# Side-chain changes in a minibinder against a DUF3806 protein

The target is a DUF3806 domain-containing protein from Planctomycetia.

Target sequence: MTANPFLHIRSAKLRILPGEDDELVNEGMYGKACAQYLQTSLAGRGYSVPFVVCEDWGWWVDVKGLDFTCGIGVYGIQIDDSGDLDLCVTVLTPKGKKWSWTKLRSIDTSAEVDKLHETIRSIFEDDVDVTIVCESPDFPLE

Starting minibinder: MTLEEFRELSREKRLAKHRRRVREAEEAGVMTPHARLMANEEMDALQDMMFDIIVKNMYRRLLARQ

Computed backbone of the complex, before any changes:
């Protein structure tokens, strides 16, 4: 199973949201606006994204309709006092072969995971208000 | 606190928040999306993997605030 690349992005419209601090498990680990943006944008691209939820590391964006558990991780840290964030986005589900109890056979997640990553990248690329700082095989935030 | 202590504390806070959400959903007669997520063992493994990727960044930032 192979890990997915990380997208490091910035956007003034994907800032810390009012009330977000009260939802966090760990202080300072933001990303709600970005998670909700992906939820809406991926739905517009034909994905089923029934919820987003805060975890101890950031925000989980849930993706249904695939033959395996699939989610996107969003982790955001403040750049300064403005509420602007350095955001890290990755498809959490690894690429490779796994057993499917639904299909009663081994399946390969790679094509669907790659497609999801490229869809996320295109969502950011298509939005003039979003800057892709980099795409990296390693966690890109300091 | 040590990195390992931070990891343990963070996981306990996540589990406590999850237990609270499940309890609230059961009292209201609904099951929240978060409760369904936490019941999925495969999703729990992905959560731990994401935490492991970023825990050093999280911990370094915690120390910087002291």
């Amino acid at each position: 199973m192979t890990a997915n690349p990380f997208l490091h992005i910035r956007s003034a419209k994907l800032r810390i949201l009012p009330g977000e601090d009260d939802e966090l498990v760990n202080e300072g680990m933001y990303g709600k606006a970005c998670a909700q943006y992906l939820q809406t944008s991926l739905a517009g691209r034909g994905y089923s994204v029934p919820f987003v939820v805060c975890e101890d590391w950031g925000w989980w964006v849930d993706v249904k309709g695939l033959d395996f558990t699939c989610g996107i991780g969003v982790y955001g840290i403040q750049i300064d006092d403005s509420g602007d964030l350095d955001l890290c986005v990755t498809v959490l589900t690894p690429k490779g072969k796994k057993w499917s109890w639904t299909k009663l056979r081994s399946i390969d997640t790679s094509a669907e995971v790659d497609k999801l990553h490229e869809t996320i990248r295109s969502i950011f690329e298509d939005d003039v208000d979003v800057t892709i700082v980099c795409e990296s095989p390693d966690f890109p935030l300091e | 606190m040590t990195l390992e202590e931070f990891r343990e504390l963070s996981r306990e806070k996540r589990l406590a928040k999850h237990r609270r959400r499940v309890r609230e959903a059961e009292e209201a007669g609904v099951m929240t999306p978060h409760a369904r997520l936490m019941a999925n063992e495969e999703m729990d493994a992905l959560q731990d993997m994401m935490f492991d990727i970023i825990v050093k960044n999280m911990y370094r930032r915690l120390l910087a605030r002291q």

All structures and outcomes here are computed predictions, not experimental measurements.

## Mutant 1

With phenylalanine in place of Leu37 and isoleucine in place of Phe51, does the binder hold more tightly or more loosely than its parent, the starting design? More loosely, by prediction. Position 37 keeps the target's Phe51 and Trp60 and adds Val53, while position 51 keeps target Trp57 but loses Asp56. Either change could be responsible.

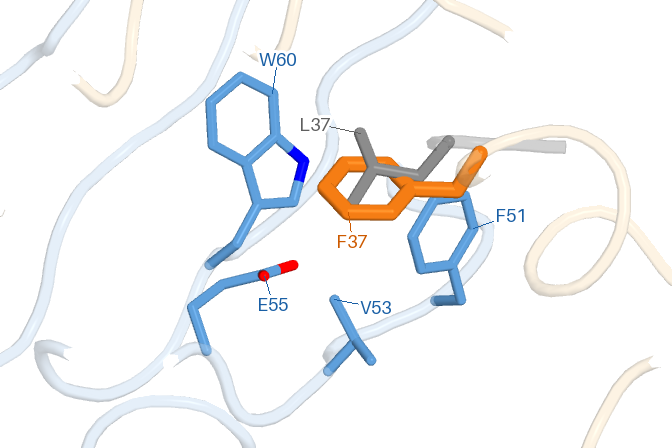
Phenylalanine (orange) in place of Leu37 (gray), with target Phe51, Val53 and Trp60 (blue). Each close-up shows one of several predicted models, with close polar atoms joined by dashes; a bond that most other predictions lack is treated as absent in the text.

## Mutant 2

Do leucine in place of Pro33 and valine in place of Leu46 do anything to binding? Yes, they are predicted to weaken it. In the parent, Pro33 rests on target Phe51, and Leu46 on target Trp60 and Thr69. Valine may be too short to reach, though the mutant's placement is uncertain.

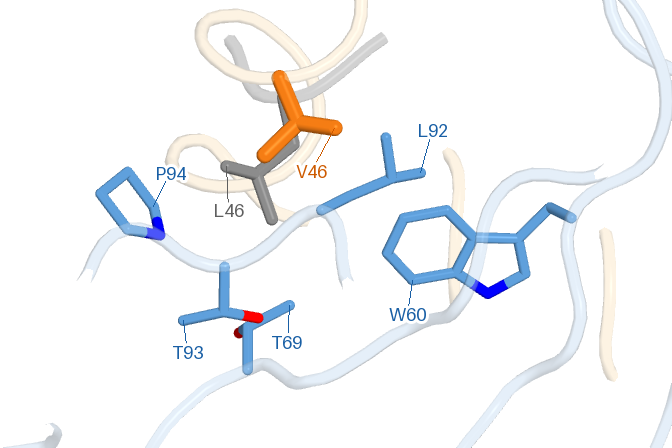
Valine in place of Leu46, near target Trp60 and Thr69.

## Mutant 3

Would one anticipate poorer binding with glutamine in place of Leu37 and proline in place of the binder's Phe51? Yes, far weaker binding is predicted, with no reliable bound structure. Glutamine brings a polar group to where leucine meets target Phe51 and Trp60, and proline probably distorts the third helix beside target Trp57.

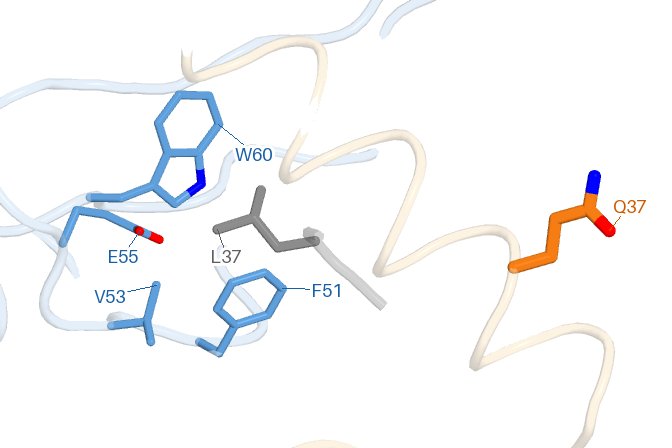
Glutamine in place of Leu37, overlaid on the parent's pose near target Phe51 and Trp60.

## Mutant 4

Is binding tighter or looser with tyrosine in place of the binder's Phe6 and leucine in place of Met50? Looser, the model says. Phe6 only grazes target Asn26 and Met29, whereas Met50 nestles among target Trp57, Gly73, Thr90 and Leu92. Branched leucine may fit there less well than flexible methionine, but the new contacts are uncertain and neither change is tested alone.

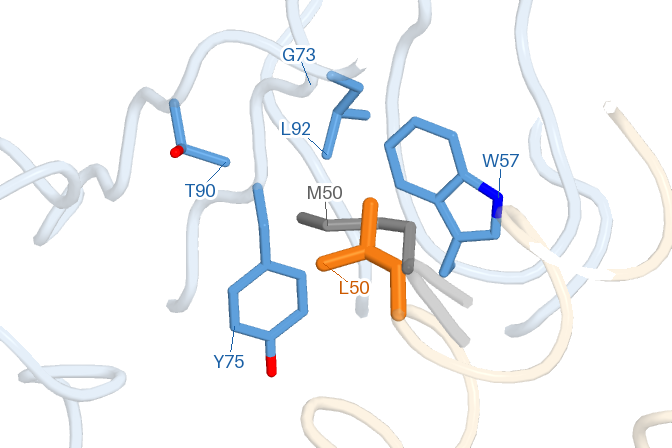
Leucine in place of Met50, among target Trp57, Gly73, Thr90 and Leu92.

## Mutant 5

Do isoleucine in place of Gln47 and histidine in place of Asn57 make any difference? Not really: predicted binding is about the same, and the parent stays. Isoleucine gives up a hydrogen bond to target Glu55 but adds contact with Trp60. Histidine preserves the hydrogen bonds to target Tyr75 and the Glu142 backbone, and also reaches Ile77 and Leu141. Gains and losses may cancel.

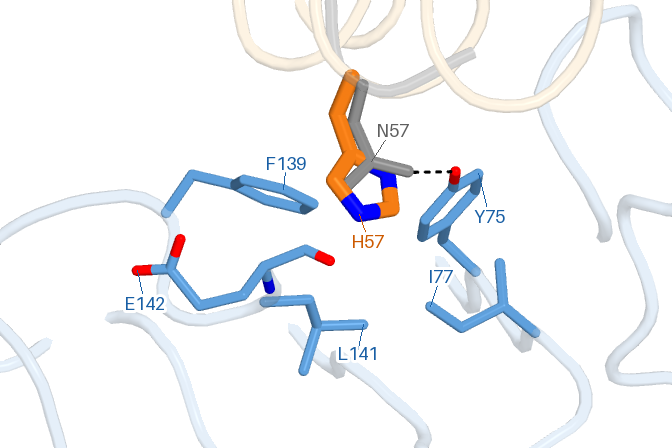
Histidine in place of Asn57, near target Tyr75, Ile77 and Glu142.

## Mutant 6

Should we expect weaker binding from glycine in place of the binder's Phe6 and arginine in place of Pro33? Yes, much weaker binding is expected. Glycine may loosen the first helix, and arginine puts a long, charged chain where proline meets target Phe51. Without a dependable pose, both explanations remain guesses.

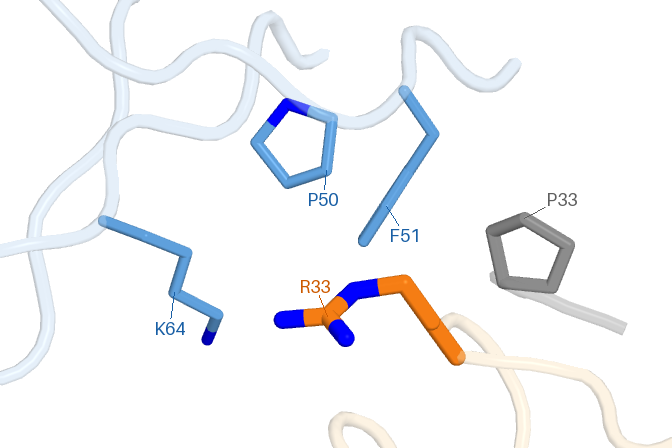
Arginine in place of Pro33, near target Pro50, Phe51 and Lys64.

## Mutant 7

Does methionine in place of Lys13 tighten or loosen binding? It is predicted to loosen it. Lysine donates hydrogen bonds to target Asn26 and the Val25 backbone. Methionine's side chain cannot, which may release the first helix from this loop, although the mutant cannot be placed with confidence.

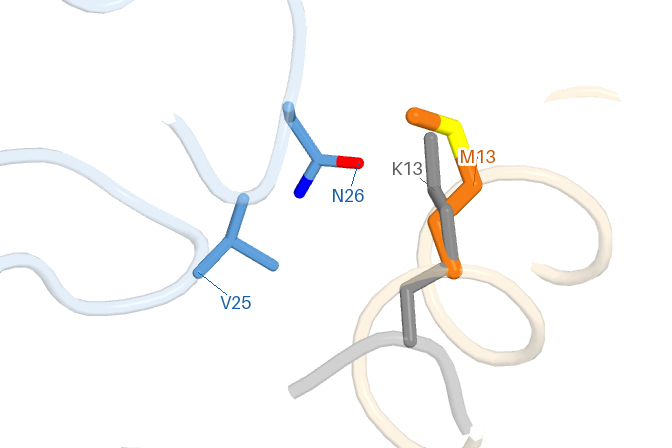
Methionine in place of Lys13, beside target Val25 and Asn26.

## Mutant 8

Does isoleucine in place of Arg61 matter at all? Yes, it weakens modelled binding. Isoleucine keeps target Ile77 and adds Leu141 and Glu142, but the same helix loses packing against target Trp57, Gly73 and Tyr75. Those losses may outweigh the local gain.

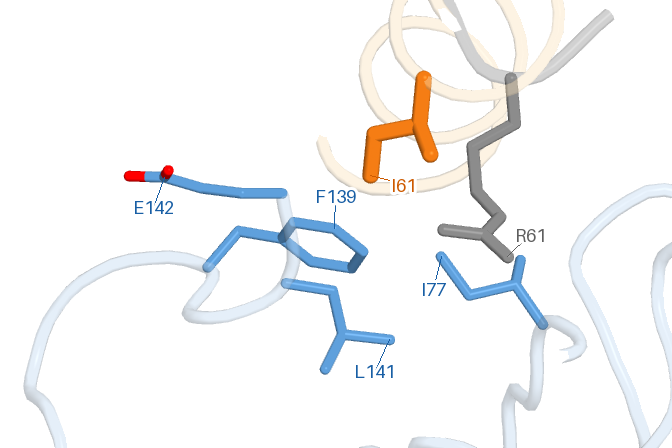
Isoleucine in place of Arg61, with the parent overlaid on the new pose, near target Ile77, Leu141 and Glu142.

## Mutant 9

Would glutamine in place of Arg14 and valine in place of Arg60 be expected to hurt? Yes, weaker binding is predicted, and the pose is unresolved. Arg14 forms a salt bridge with target Asp56, while Arg60 merely brushes target Glu142. Losing the bridge is the likelier cause, though it is not isolated.

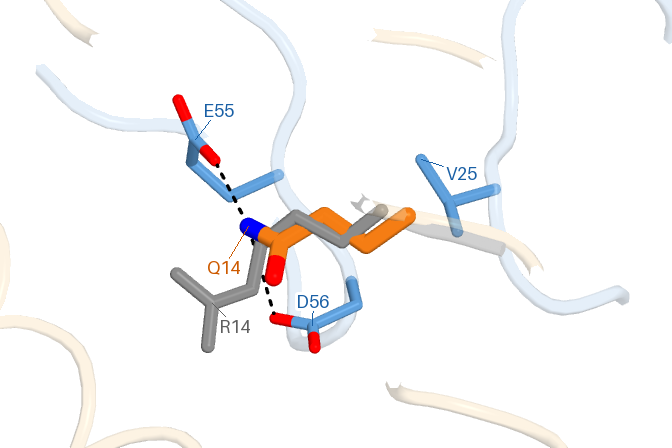
Glutamine in place of Arg14, near target Glu55 and Asp56.

## Mutant 10

With leucine in place of Glu42, is the hold tighter or looser? Far looser, as computed. Glutamate makes a hydrogen bond to target Thr69 and a salt bridge with Lys98. Leucine can replace neither, which plausibly explains why no convincing complex emerges.

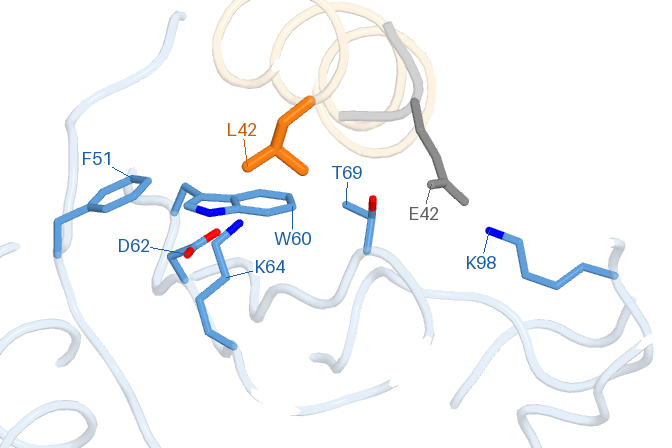
Leucine in place of Glu42, overlaid on the parent's pose near target Thr69 and Lys98.

## Mutant 11

Do asparagine in place of the binder's Phe51 and histidine in place of Arg65 affect binding? Yes, predicted binding falls. Asparagine forms a hydrogen bond with target Asp56 but abandons Trp57, and histidine loses arginine's salt bridge with target Glu27. The binder's Asn57 also parts from target Tyr75, so the new bond seems poor compensation.

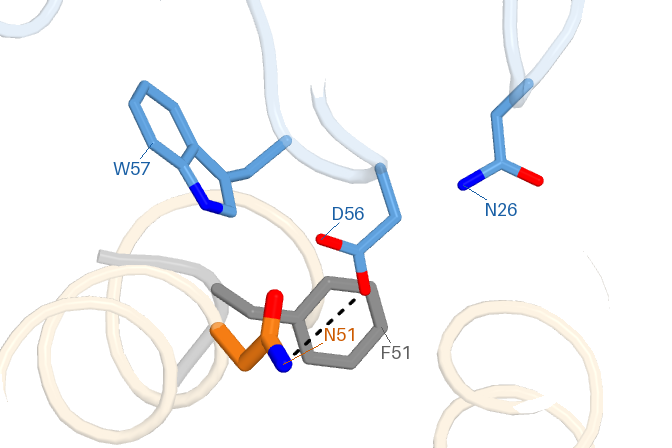
Asparagine in place of the binder's Phe51, near target Asp56 and Trp57.

## Mutant 12

Would one anticipate worse binding with histidine in place of Met43? No, far better binding is predicted, and this mutant becomes the parent. Histidine lies against target Trp60, as methionine does, and adds a hydrogen bond to Glu55. That glutamate also gains the binder's His18 as a partner while losing its bond to Gln47. A polar ring appears to suit a site where aromatic surface adjoins an acid.

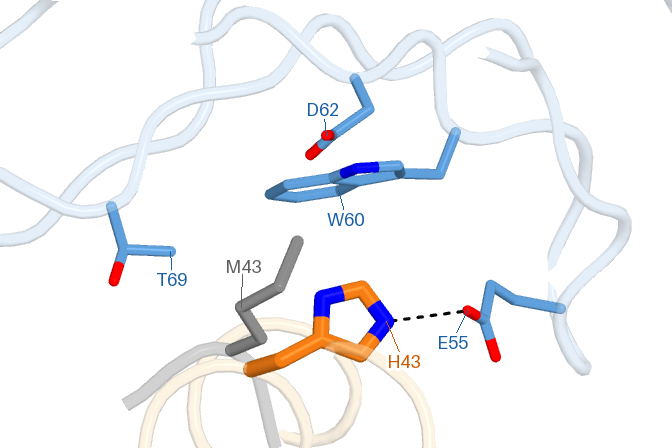
Histidine in place of Met43, beside target Glu55 and Trp60.

## Mutant 13

Does methionine in place of Asn57 make the new parent bind more tightly or more loosely? Much more loosely, by prediction. Methionine still touches target Tyr75 and Phe139, but the hydrogen bonds to Tyr75 and the Glu142 backbone disappear. Histidine keeps them in the neutral fifth mutant, suggesting that packing alone is insufficient here.

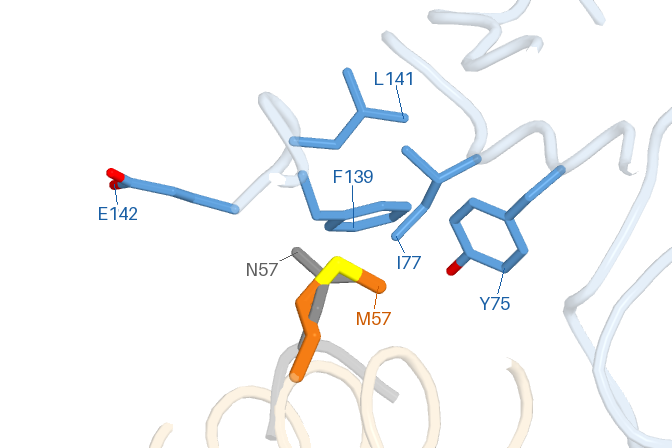
Methionine in place of Asn57, near target Tyr75, Phe139 and Glu142.

## Mutant 14

Do leucine in place of His34 and valine in place of Ile54 do anything? Yes, they strengthen predicted binding, and both are carried forward. Leucine covers the same target residues, Phe51 and Val53, and may better match their nonpolar surface. Valine keeps target Tyr75 and Phe139 but leaves Trp57. Farther along the binder, the Met58 backbone gains a hydrogen bond to target Tyr75, and Arg61 to the target's Gln78 backbone. The helix may settle differently, but neither change can take sole credit.

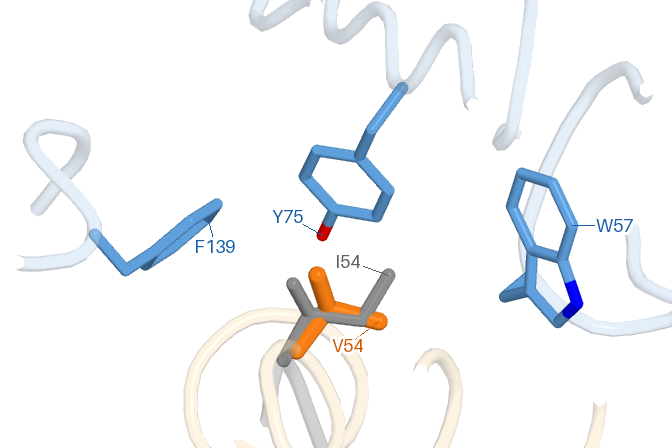
Valine in place of Ile54, near target Trp57, Tyr75 and Phe139.

## Mutant 15

Should we expect a loss from alanine in place of Leu37 and leucine in place of the binder's Phe51? No, better binding is expected, and both join the parent. Alanine keeps target Phe51 but not Trp60, leucine keeps target Trp57 but not Asp56, and the binder's Pro33 now reaches target Pro50. The contacts do not readily explain the gain. Isoleucine at 51 makes the same contact in the weaker first mutant, though with a different parent and companion change.

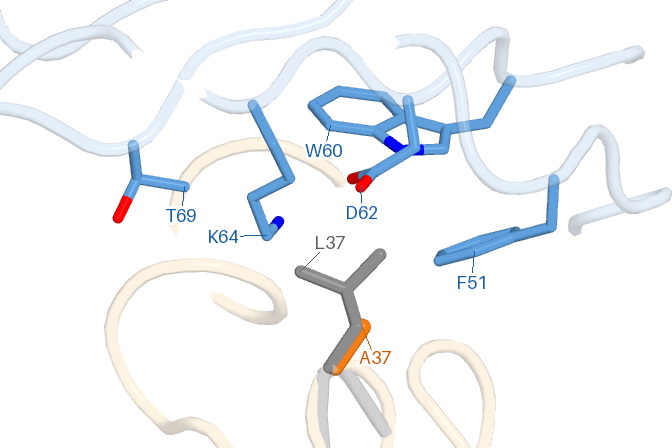
Alanine in place of Leu37, near target Phe51 and Trp60.

## Mutant 16

Is binding tighter or looser with methionine in place of Arg11? Far looser, according to the model. Both side chains only skim target Asp56, so direct contact explains little. Elsewhere the first helix gains some contacts but loses hydrogen bonds to target Asn26, Glu55 and the Cys54 backbone. Arginine's charge may help orient that helix against an acidic surface.

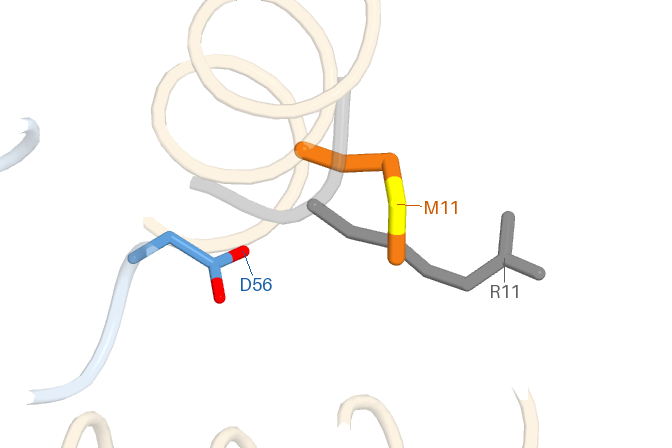
Methionine in place of Arg11, near target Asp56.

## What does this target want?

The best design is mutant 15, predicted to bind far better than the start. It carries Leu34, Ala37, His43, Leu51 and Val54.

Final sequence: MTLEEFRELSREKRLAKHRRRVREAEEAGVMTPLARAMANEEHDALQDMMLDIVVKNMYRRLLARQ

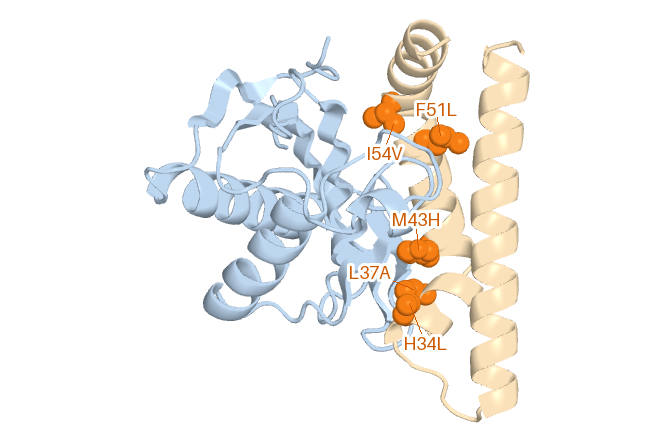
The final complex, with the target pale blue, the binder pale orange and side chains that differ from the start as orange spheres.

The predictions favor a third helix that lays nonpolar side chains at 46, 50, 51, 53, 54 and 58 across the target's Trp57, Trp60, Tyr75 and Phe139. Among them they favor specific polar partners: an acid at 42 for target Lys98, a hydrogen-bonding residue at 57 for target Tyr75 and, most clearly, histidine at 43 for target Glu55 and Trp60.

On the second helix, they favor nonpolar Pro33, Leu34 and Ala37 around target Phe51, though the evidence comes only from paired changes. On the first, they favor positive side chains at 11, 13 and 14, near target Asn26 and Asp56.

They disfavor swapping these polar and charged residues, or Arg61, for purely hydrophobic ones, and probably also introducing proline or glycine within a helix. Touching more of the target does not by itself improve predicted binding.